The binder covers a patch of bacterial ribonuclease H made of an exposed loop and the helices on either side of it. The surface mixes hydrophobic side chains with lysines and a glutamate, and an 87-residue minibinder lays its β-sheet across it. All structures and effects on binding described here come from computer modelling rather than measurement.

Target sequence: MLHIRAYIDGAAKGNPGYAGAGILLIDEKDNAELMRLSVPLGKQTNNIAEYSALIIALEKSLELGAERIDIFSDSQLLVRQMTGEYKIKNQAIAKIAMKAYNLLARFEKYGFKYIPREQNKIADHLASLAAAAQ

Starting binder: EELDLELDFEDKNVTFFYSYSDDGKKLFLMFLVRDEDTGKPTPYPAEVDLSEDDDEDDILKKVKKVVEKFAKKLGKNFEFEVFIYRD

Modelled complex:
Amino acid sequence: MLHIRAYIDGAAKGNPGYAGAGILLIDEKDNAELMRLSVPLGKQTNNIAEYSALIIALEKSLELGAERIDIFSDSQLLVRQMTGEYKIKNQAIAKIAMKAYNLLARFEKYGFKYIPREQNKIADHLASLAAAAQ
Amino acid sequence: EELDLELDFEDKNVTFFYSYSDDGKKLFLMFLVRDEDTGKPTPYPAEVDLSEDDDEDDILKKVKKVVEKFAKKLGKNFEFEVFIYRD
């Protein structure tokens, strides 16, 4: 059984601005790094970049055969929207959230956890790097 | 252009969001039920087929049927309001 900890972040140079997604996937069993990604997103808002990182993390984790995923994000908004604590009214975000839940249905278990930015430095760096490279 | 649906549930651990399919032929609905102790969400997806002839009242009736089915399945009471924003 593969259980992944996925650290995600989105960054944009402006809101909207050139954006990037940062993803770090860790095997929960032995704390081994499975993958890190720095993905350019074109011009996006900050919130779209955050959600895009979520989608990429879910897709890549399924490709690796994960059965369980825990998503770690320093976005309170993303975590609270995905857990149902906050409403999602923005239609672009709602479409991405719907896609995220379609992907999550393929896992046996999943969770969302807020972490402080200081604990998400690798994902933050990867996102910023992709945003800057455009 | 789009219907702004708002649902108020007596159980504050239930939230709702929706989106149109890319071709506009479906309305995707999502009900999230948070576990009160853990905060973990359980998703209950649904969808409604939309016709070119559906007005706002037709769409509302279709959504109300889905909400009623969800409520009955989970023993939840619902109140909901429709807000329509143009522009």
């Amino acid at each position: 059984m593969l259980h992944i900890r996925a650290y995600i972040d989105g960054a944009a140079k402006g809101n909207p601005g050139y954006a990037g997604a940062g993803i770090l996937l860790i095997d929960e069993k032995d704390n081994a790094e499975l993958m890190r990604l720095s993905v350019p997103l074109g011009k996006q808002t900050n919130n779209i970049a955050e959600y895009s990182a979520l989608i990429i993390a879910l897709e890549k984790s399924l490709e690796l055969g994960a059965e369980r995923i825990d998503i770690f994000s320093d976005s309170q908004l993303l975590v609270r929207q995905m857990t149902g604590e906050y409403k999602i009214k923005n239609q672009a975000i709602a479409k991405i959230a719907m896609k995220a839940y379609n992907l999550l249905a393929r896992f046996e278990k999943y969770g969302f956890k807020y972490i402080p930015r200081e604990q998400n430095k690798i994902a933050d760096h990867l996102a910023s790097l992709a945003a800057a490279a455009q | 252009e789009e219907l702004d649906l708002e649902l108020d549930f007596e159980d504050k651990n239930v939230t709702f969001f929706y989106s149109y399919s890319d071709d506009g032929k479906k309305l995707f609905l999502m009900f999230l039920v948070r576990d009160e102790d853990t905060g973990k969400p359980t998703p209950y997806p649904a969808e409604v087929d939309l016709s070119e002839d559906d007005d706002e009242d037709d769409i509302l009736k279709k959504v109300k049927k889905v909400v009623e089915k969800f409520a009955k399945k989970l023993g939840k009471n619902f109140e909901f309001e429709v807000f329509i924003y143009r522009d």

At the outset, binder F17, F28, M30, L32 and P43 form a hydrophobic face over target I88, A94, A97, M98 and Y101. Around it, binder E6 forms salt bridges with target K87 and K89, and binder D22 with target K95. Each step makes swaps in the parent sequence, the best binder up to that point.

## Step 1: Positions 6, 17, 20 and 32

According to the structural model, E6I, F17Y, Y20F and L32Y together greatly decrease binding. The variant cannot be placed reliably on the target. Isoleucine cannot replace the salt bridges of binder E6, and the tyrosines add hydroxyl groups to the hydrophobic face, but blame cannot be assigned to any one swap. The parent is kept.

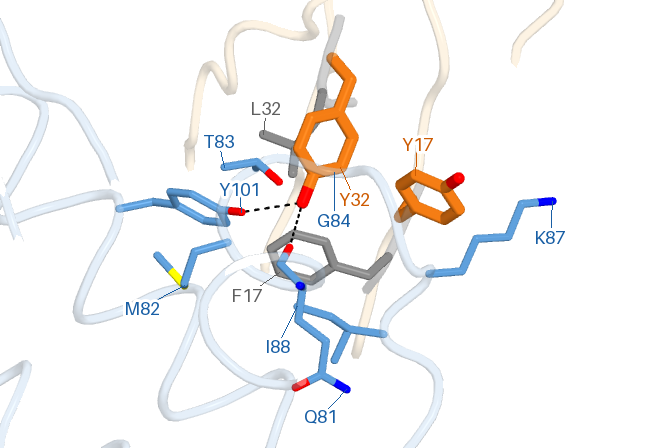
F17Y and L32Y near target G84, I88 and Y101, with old side chains in gray, new ones in orange and target residues in blue. Dashes in these pictures mark polar contacts in a single prediction; a bond that most other predictions lack is treated as absent in the text.

## Step 2: Positions 7, 17, 22 and 34

The combination of L7Y, F17Y, D22I and R34Q is predicted to reduce affinity sharply. Again no dependable complex emerges. D22I removes the charge that pairs with target K95, and R34Q shortens a side chain lying along target T83, G84 and E85. F17Y recurs, which makes it a suspect without isolating its effect. The swaps are discarded.

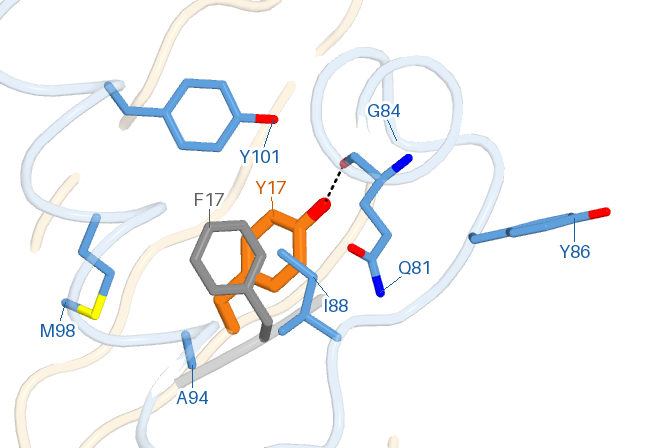
F17Y among target I88, A94, M98 and Y101.

## Step 3: Position 19

After S19Q, the binder is expected to hold the target far more loosely than the parent does. The serine sits against target A94 and K95, whereas glutamine meets K95 and M98. Bringing a polar amide up to the methionine, with no hydrogen bond to show for it, may be the cost. Serine stays.

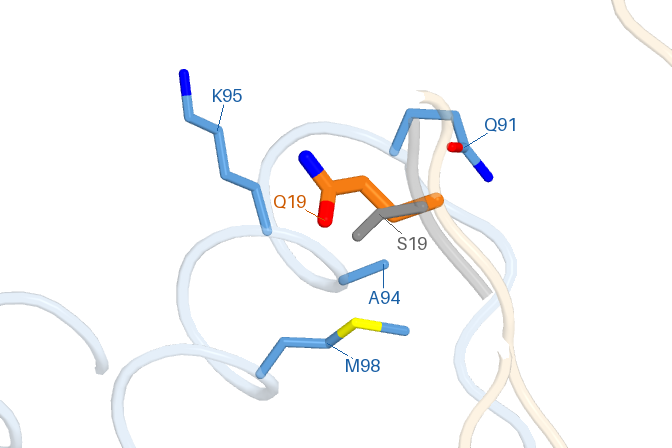
S19Q beside target Q91, A94, K95 and M98.

## Step 4: Positions 17, 30, 32 and 43

With F17K, M30Y, L32N and P43D, modelled engagement with the target fades severely. No binding arrangement is well supported. All four original side chains cover target M98 or Y101, and their charged or polar replacements would probably be costly to bury there. None is adopted.

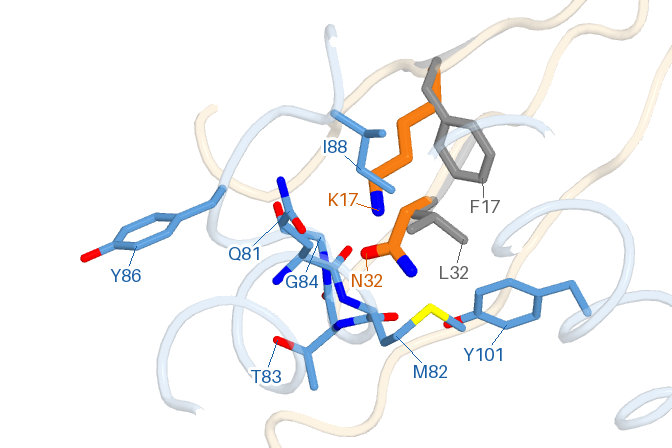
F17K and L32N, overlaid on the parent's pose, near target G84, I88 and Y101.

## Step 5: Positions 1 and 41

The computed verdict on E1Q with P41A is that the pair stabilizes binding. Binder residue 1 makes no lasting contact in either form, and A41 rests against target T83 as proline did. Binder T15 even loses its hold on target G84, and binder S19 leaves target A94, so the contacts do not explain the gain. This variant becomes the parent.

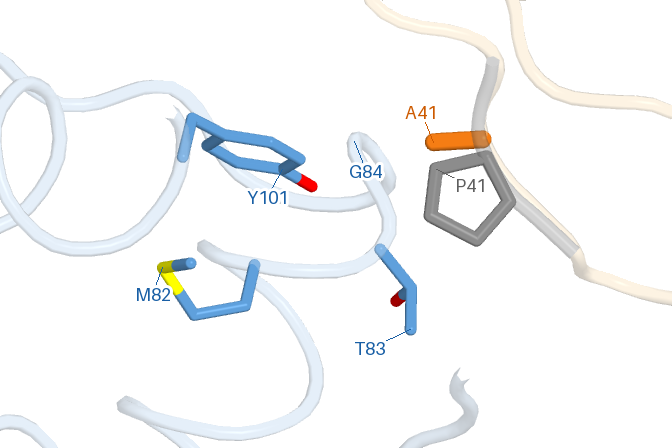
P41A next to target M82, T83, G84 and Y101.

## Step 6: Positions 8 and 22

Checked in silico, D8E with D22N looks like a downgrade. Binder D8 forms a salt bridge with target K87, which the longer glutamate only grazes. At position 22, the salt bridge to target K95 becomes a hydrogen bond from a neutral amide. Either weakened pairing could account for the result, and both aspartates are retained.

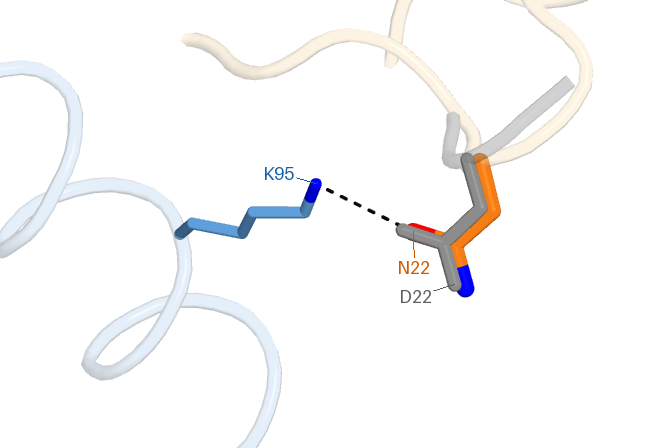
D22N opposite target K95.

## Step 7: Positions 6, 17, 32 and 41

The model indicates that E6G, F17L, L32V and A41R together decrease binding. Glycine gives up the salt bridges to target K87 and K89. Leucine reaches target Y101 but leaves A94 and A97, while valine keeps Y101 and loses G84. Binder R41 adds a hydrogen bond to the target T83 backbone, apparently too little to compensate. The parent stands.

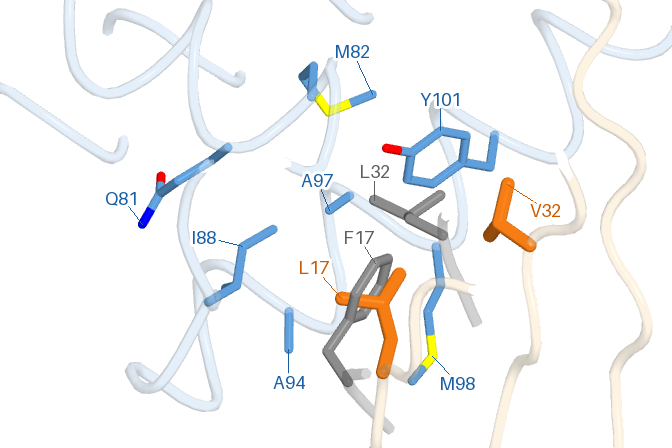
F17L and L32V facing target I88, A94, A97, M98 and Y101.

## Step 8: Position 19

In this parent, S19F is a predicted affinity-reducing change. The ring extends contact from target K95 to A94 and M98, and binder Y18 gains a backbone hydrogen bond to target Q91. However, binder E6 loses its salt bridge to target K87, and binder F28 parts from target M98. The losses may outweigh the gains in this setting, and the swap is set aside.

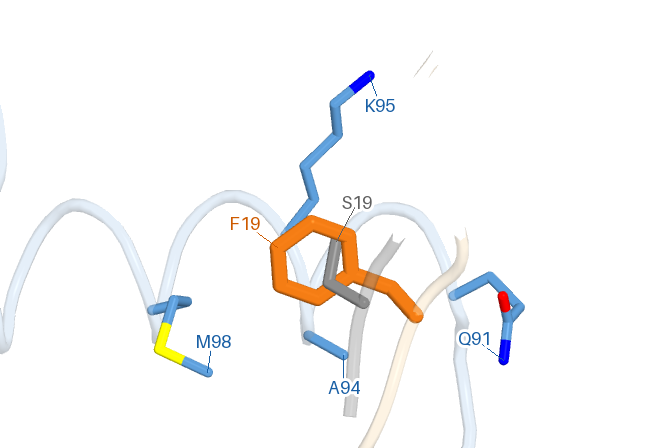
S19F against target Q91, A94, K95 and M98.

## Step 9: Positions 6, 17, 22 and 30

After E6R, F17L, D22L and M30L, the modelled binder holds on much more loosely than the parent. Its position on the target becomes uncertain. Arginine puts a positive charge where glutamate faced target K87 and K89, D22L removes the partner of target K95, and the other swaps reshape the hydrophobic face. These effects cannot be separated, and the variant is dropped.

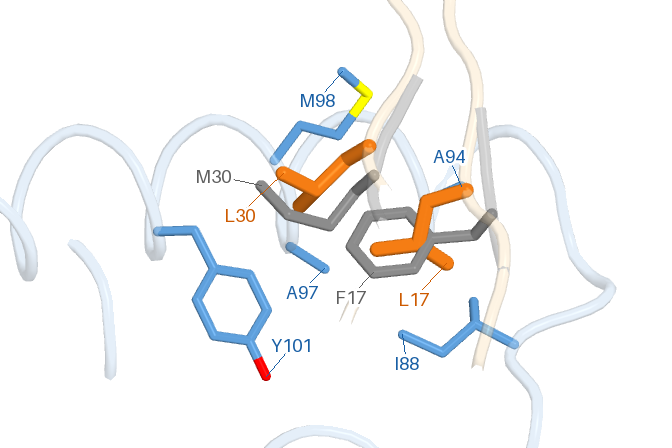
F17L and M30L near target I88, A94, A97, M98 and Y101.

## Step 10: Positions 15, 16, 20 and 61

With T15N, F16N, Y20F and K61R, predicted engagement with the target intensifies. Where threonine only brushed target G84, asparagine hydrogen-bonds to that backbone and also lies against target K87. An amide suits exposed loop backbone, so T15N is a plausible contributor, though it is not tested alone. The other new side chains make no persistent target contact, and binder E6 loses its bridge to target K87. All four swaps enter the parent.

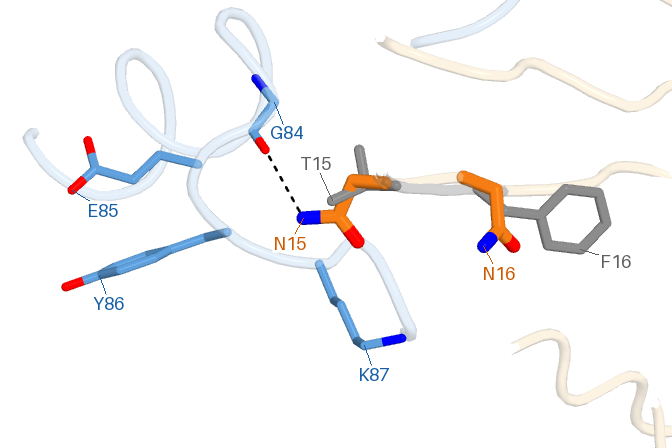
T15N and F16N along target G84, E85, Y86 and K87.

## Step 11: Position 17

F17M is computed to be roughly neutral for binding. Methionine touches the same target residues as phenylalanine: I88, A94, A97 and M98. Binder L7 and F20 gain backbone hydrogen bonds to target K87 and Q91, while binder L32 slips off target G84. The pocket seems to need hydrophobic bulk more than an aromatic ring. With no clear gain, F17 remains.

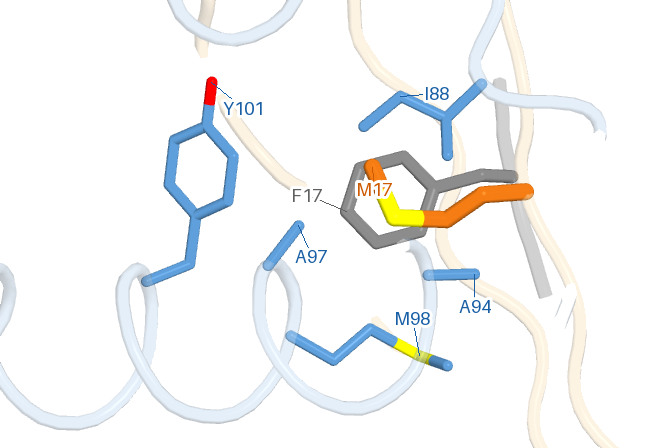
F17M among target I88, A94, A97, M98 and Y101.

## Step 12: Positions 17, 30, 34 and 40

In simulation, F17Y, M30L, R34H and K40Y amount to a major downgrade. The model finds no convincing placement. Binder R34 forms a salt bridge with target E85 in this parent, which the shorter, mostly uncharged histidine is unlikely to preserve. Positions 17 and 30 also change over target M98, leaving several possible causes. The parent is unchanged.

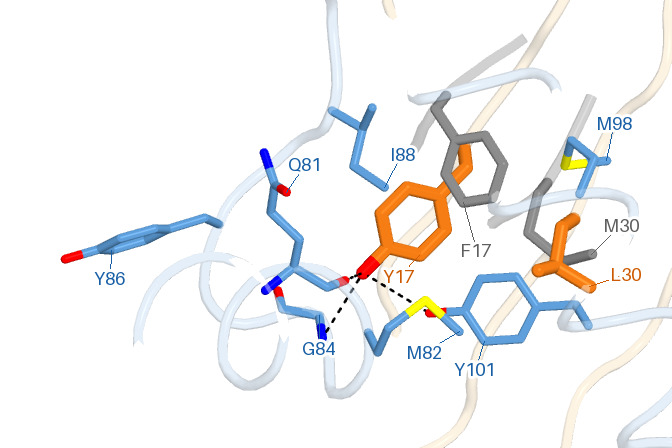
F17Y and M30L near target I88, M98 and Y101.

## Step 13: Positions 15 and 30

According to the model, N15H with M30V strongly decreases binding. Histidine preserves the asparagine's contacts, including the hydrogen bond to the target G84 backbone. Valine still meets target M98 but falls short of Y101. The contacts therefore point toward position 30, although the pair is not separated. Neither swap is kept.

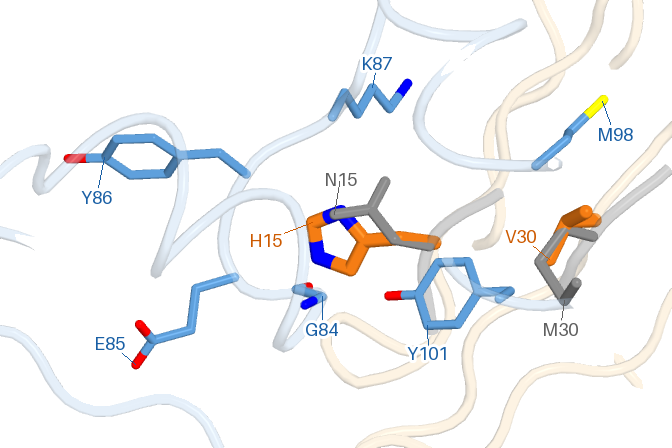
N15H and M30V with target G84, K87, M98 and Y101.

## Step 14: Position 28

F28V is expected to be an affinity-reducing change. Both side chains contact target M98, so no lost partner explains the result. The smaller valine may cover the methionine less fully or give less support to neighbouring binder side chains. Phenylalanine stays.

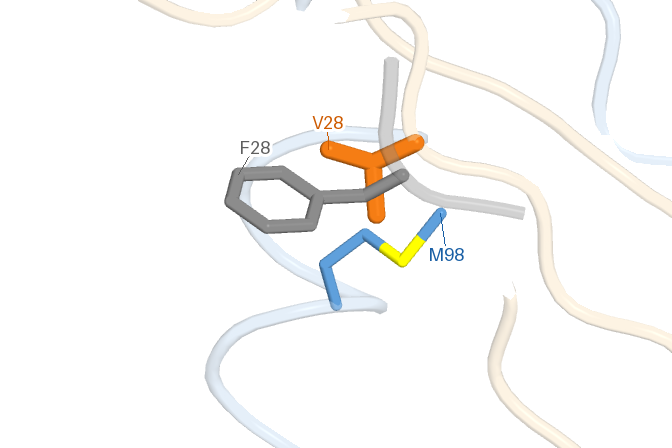
F28V beside target M98.

## Step 15: Positions 7, 22, 29 and 39

After L7M, D22L, L29I and G39L, the binder's predicted grip is far looser than the parent's. The clearest loss is at position 22, where a salt bridge to target K95 gives way to a glancing touch. Binder residues 29 and 39 remain marginal to the interface. New backbone hydrogen bonds, from binder M7 to target K87 and binder Y18 to target Q91, do not rescue the variant, and it is discarded.

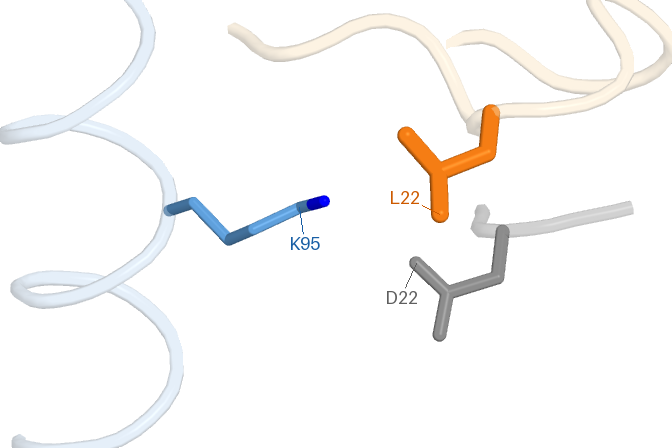
D22L opposite target K95.

## Step 16: Position 30

With M30A alone, computed engagement fades drastically. The binder no longer settles into a reliable position. Methionine spans target M98 and Y101, and alanine's methyl group probably leaves a gap between them. Every variant that alters position 30 has fared poorly, and this one isolates its importance. M30 is retained.

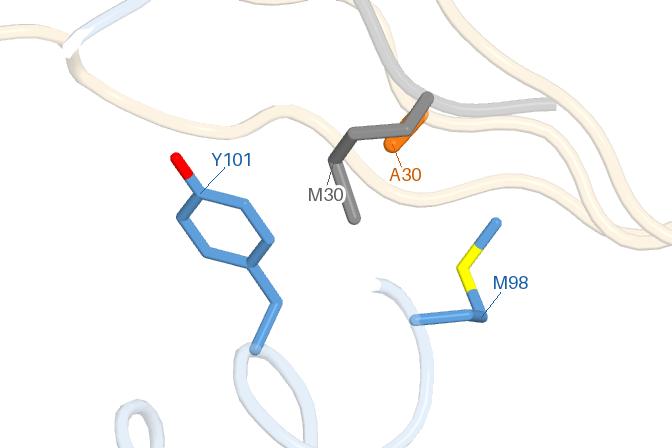
M30A facing target M98 and Y101.

## Step 17: Position 19

In the present parent, S19F is predicted to stabilize binding. Serine only skims target Q91, K95 and M98, whereas the ring lies against these and A94. Binder L7 and F20 gain backbone hydrogen bonds to target K87 and Q91, although binder F28 again leaves target M98.

The same swap lost ground in step 8, and the two parents differ only by the swaps of step 10. One possible reason is that the bridge from binder E6 to target K87 is already gone, so the ring no longer costs it. F19 joins the parent.

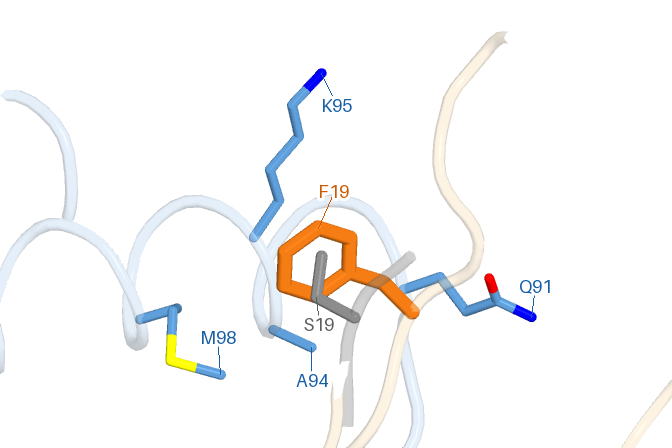
S19F with target Q91, A94, K95 and M98.

## Step 18: Position 34

Tested computationally, R34V looks like a steep downgrade. Arginine both lies along target E85 and forms a salt bridge with it, while the short, uncharged valine meets only target G84. Binder L7 also loses its backbone hydrogen bond to target K87. Reach and positive charge both appear useful here, so arginine stays.

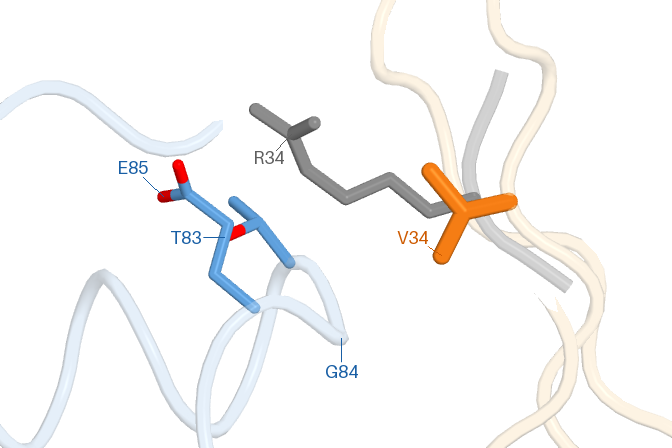
R34V near target T83, G84 and E85.

## Step 19: Position 7

The structural model suggests that L7Q decreases binding. The backbone hydrogen bond from binder residue 7 to target K87 dwindles to slight contact, and a new bond from binder K40 to the target Y110 backbone does not make up for it. Since the lost bond uses the binder's main chain, leucine may act indirectly by positioning the strand. L7 is kept.

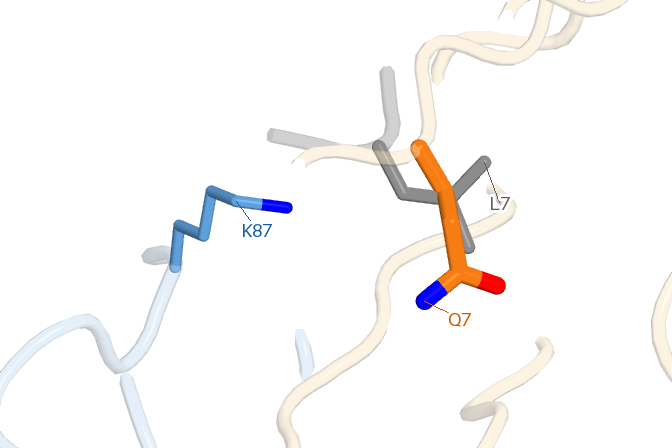
L7Q next to target K87.

## What the target favors

The best design is the variant from step 17, carrying E1Q, T15N, F16N, S19F, Y20F, P41A and K61R. It is predicted to bind far better than the starting design, and its interface is modelled with confidence.

Final binder: QELDLELDFEDKNVNNFYFFSDDGKKLFLMFLVRDEDTGKATPYPAEVDLSEDDDEDDILRKVKKVVEKFAKKLGKNFEFEVFIYRD

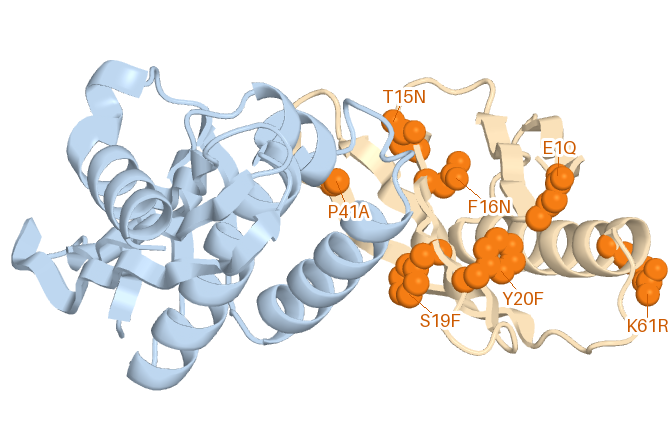
The final complex, with the target in pale blue, the binder in pale orange and side chains that differ from the start as orange spheres.

The predictions favor a well-filled hydrophobic centre. Binder position 17 suits phenylalanine or methionine against target I88, A94, A97 and M98. Position 30 favors methionine, long enough to span target M98 and Y101, with binder L32 and P43 also covering Y101. Phenylalanine is preferred to valine at binder position 28. At position 19 it extends the interface along target Q91 to M98, but helps only in the later sequence.

Around this centre, the models favor complementary charge: binder R34 for target E85, binder D22 for target K95 and binder D8 for target K87. The evidence is most direct for R34, as the aspartates change only alongside other swaps. Hydrogen bonds complete the rim, from binder N15 to the target G84 backbone and from the backbones of binder L7 and F20 to target K87 and Q91.

The predictions argue against shortening binder M30, F28 or R34, and against glutamine at position 7 or 19. Less directly, they disfavor polar or charged groups in the hydrophobic centre and the loss of the charge facing target K95.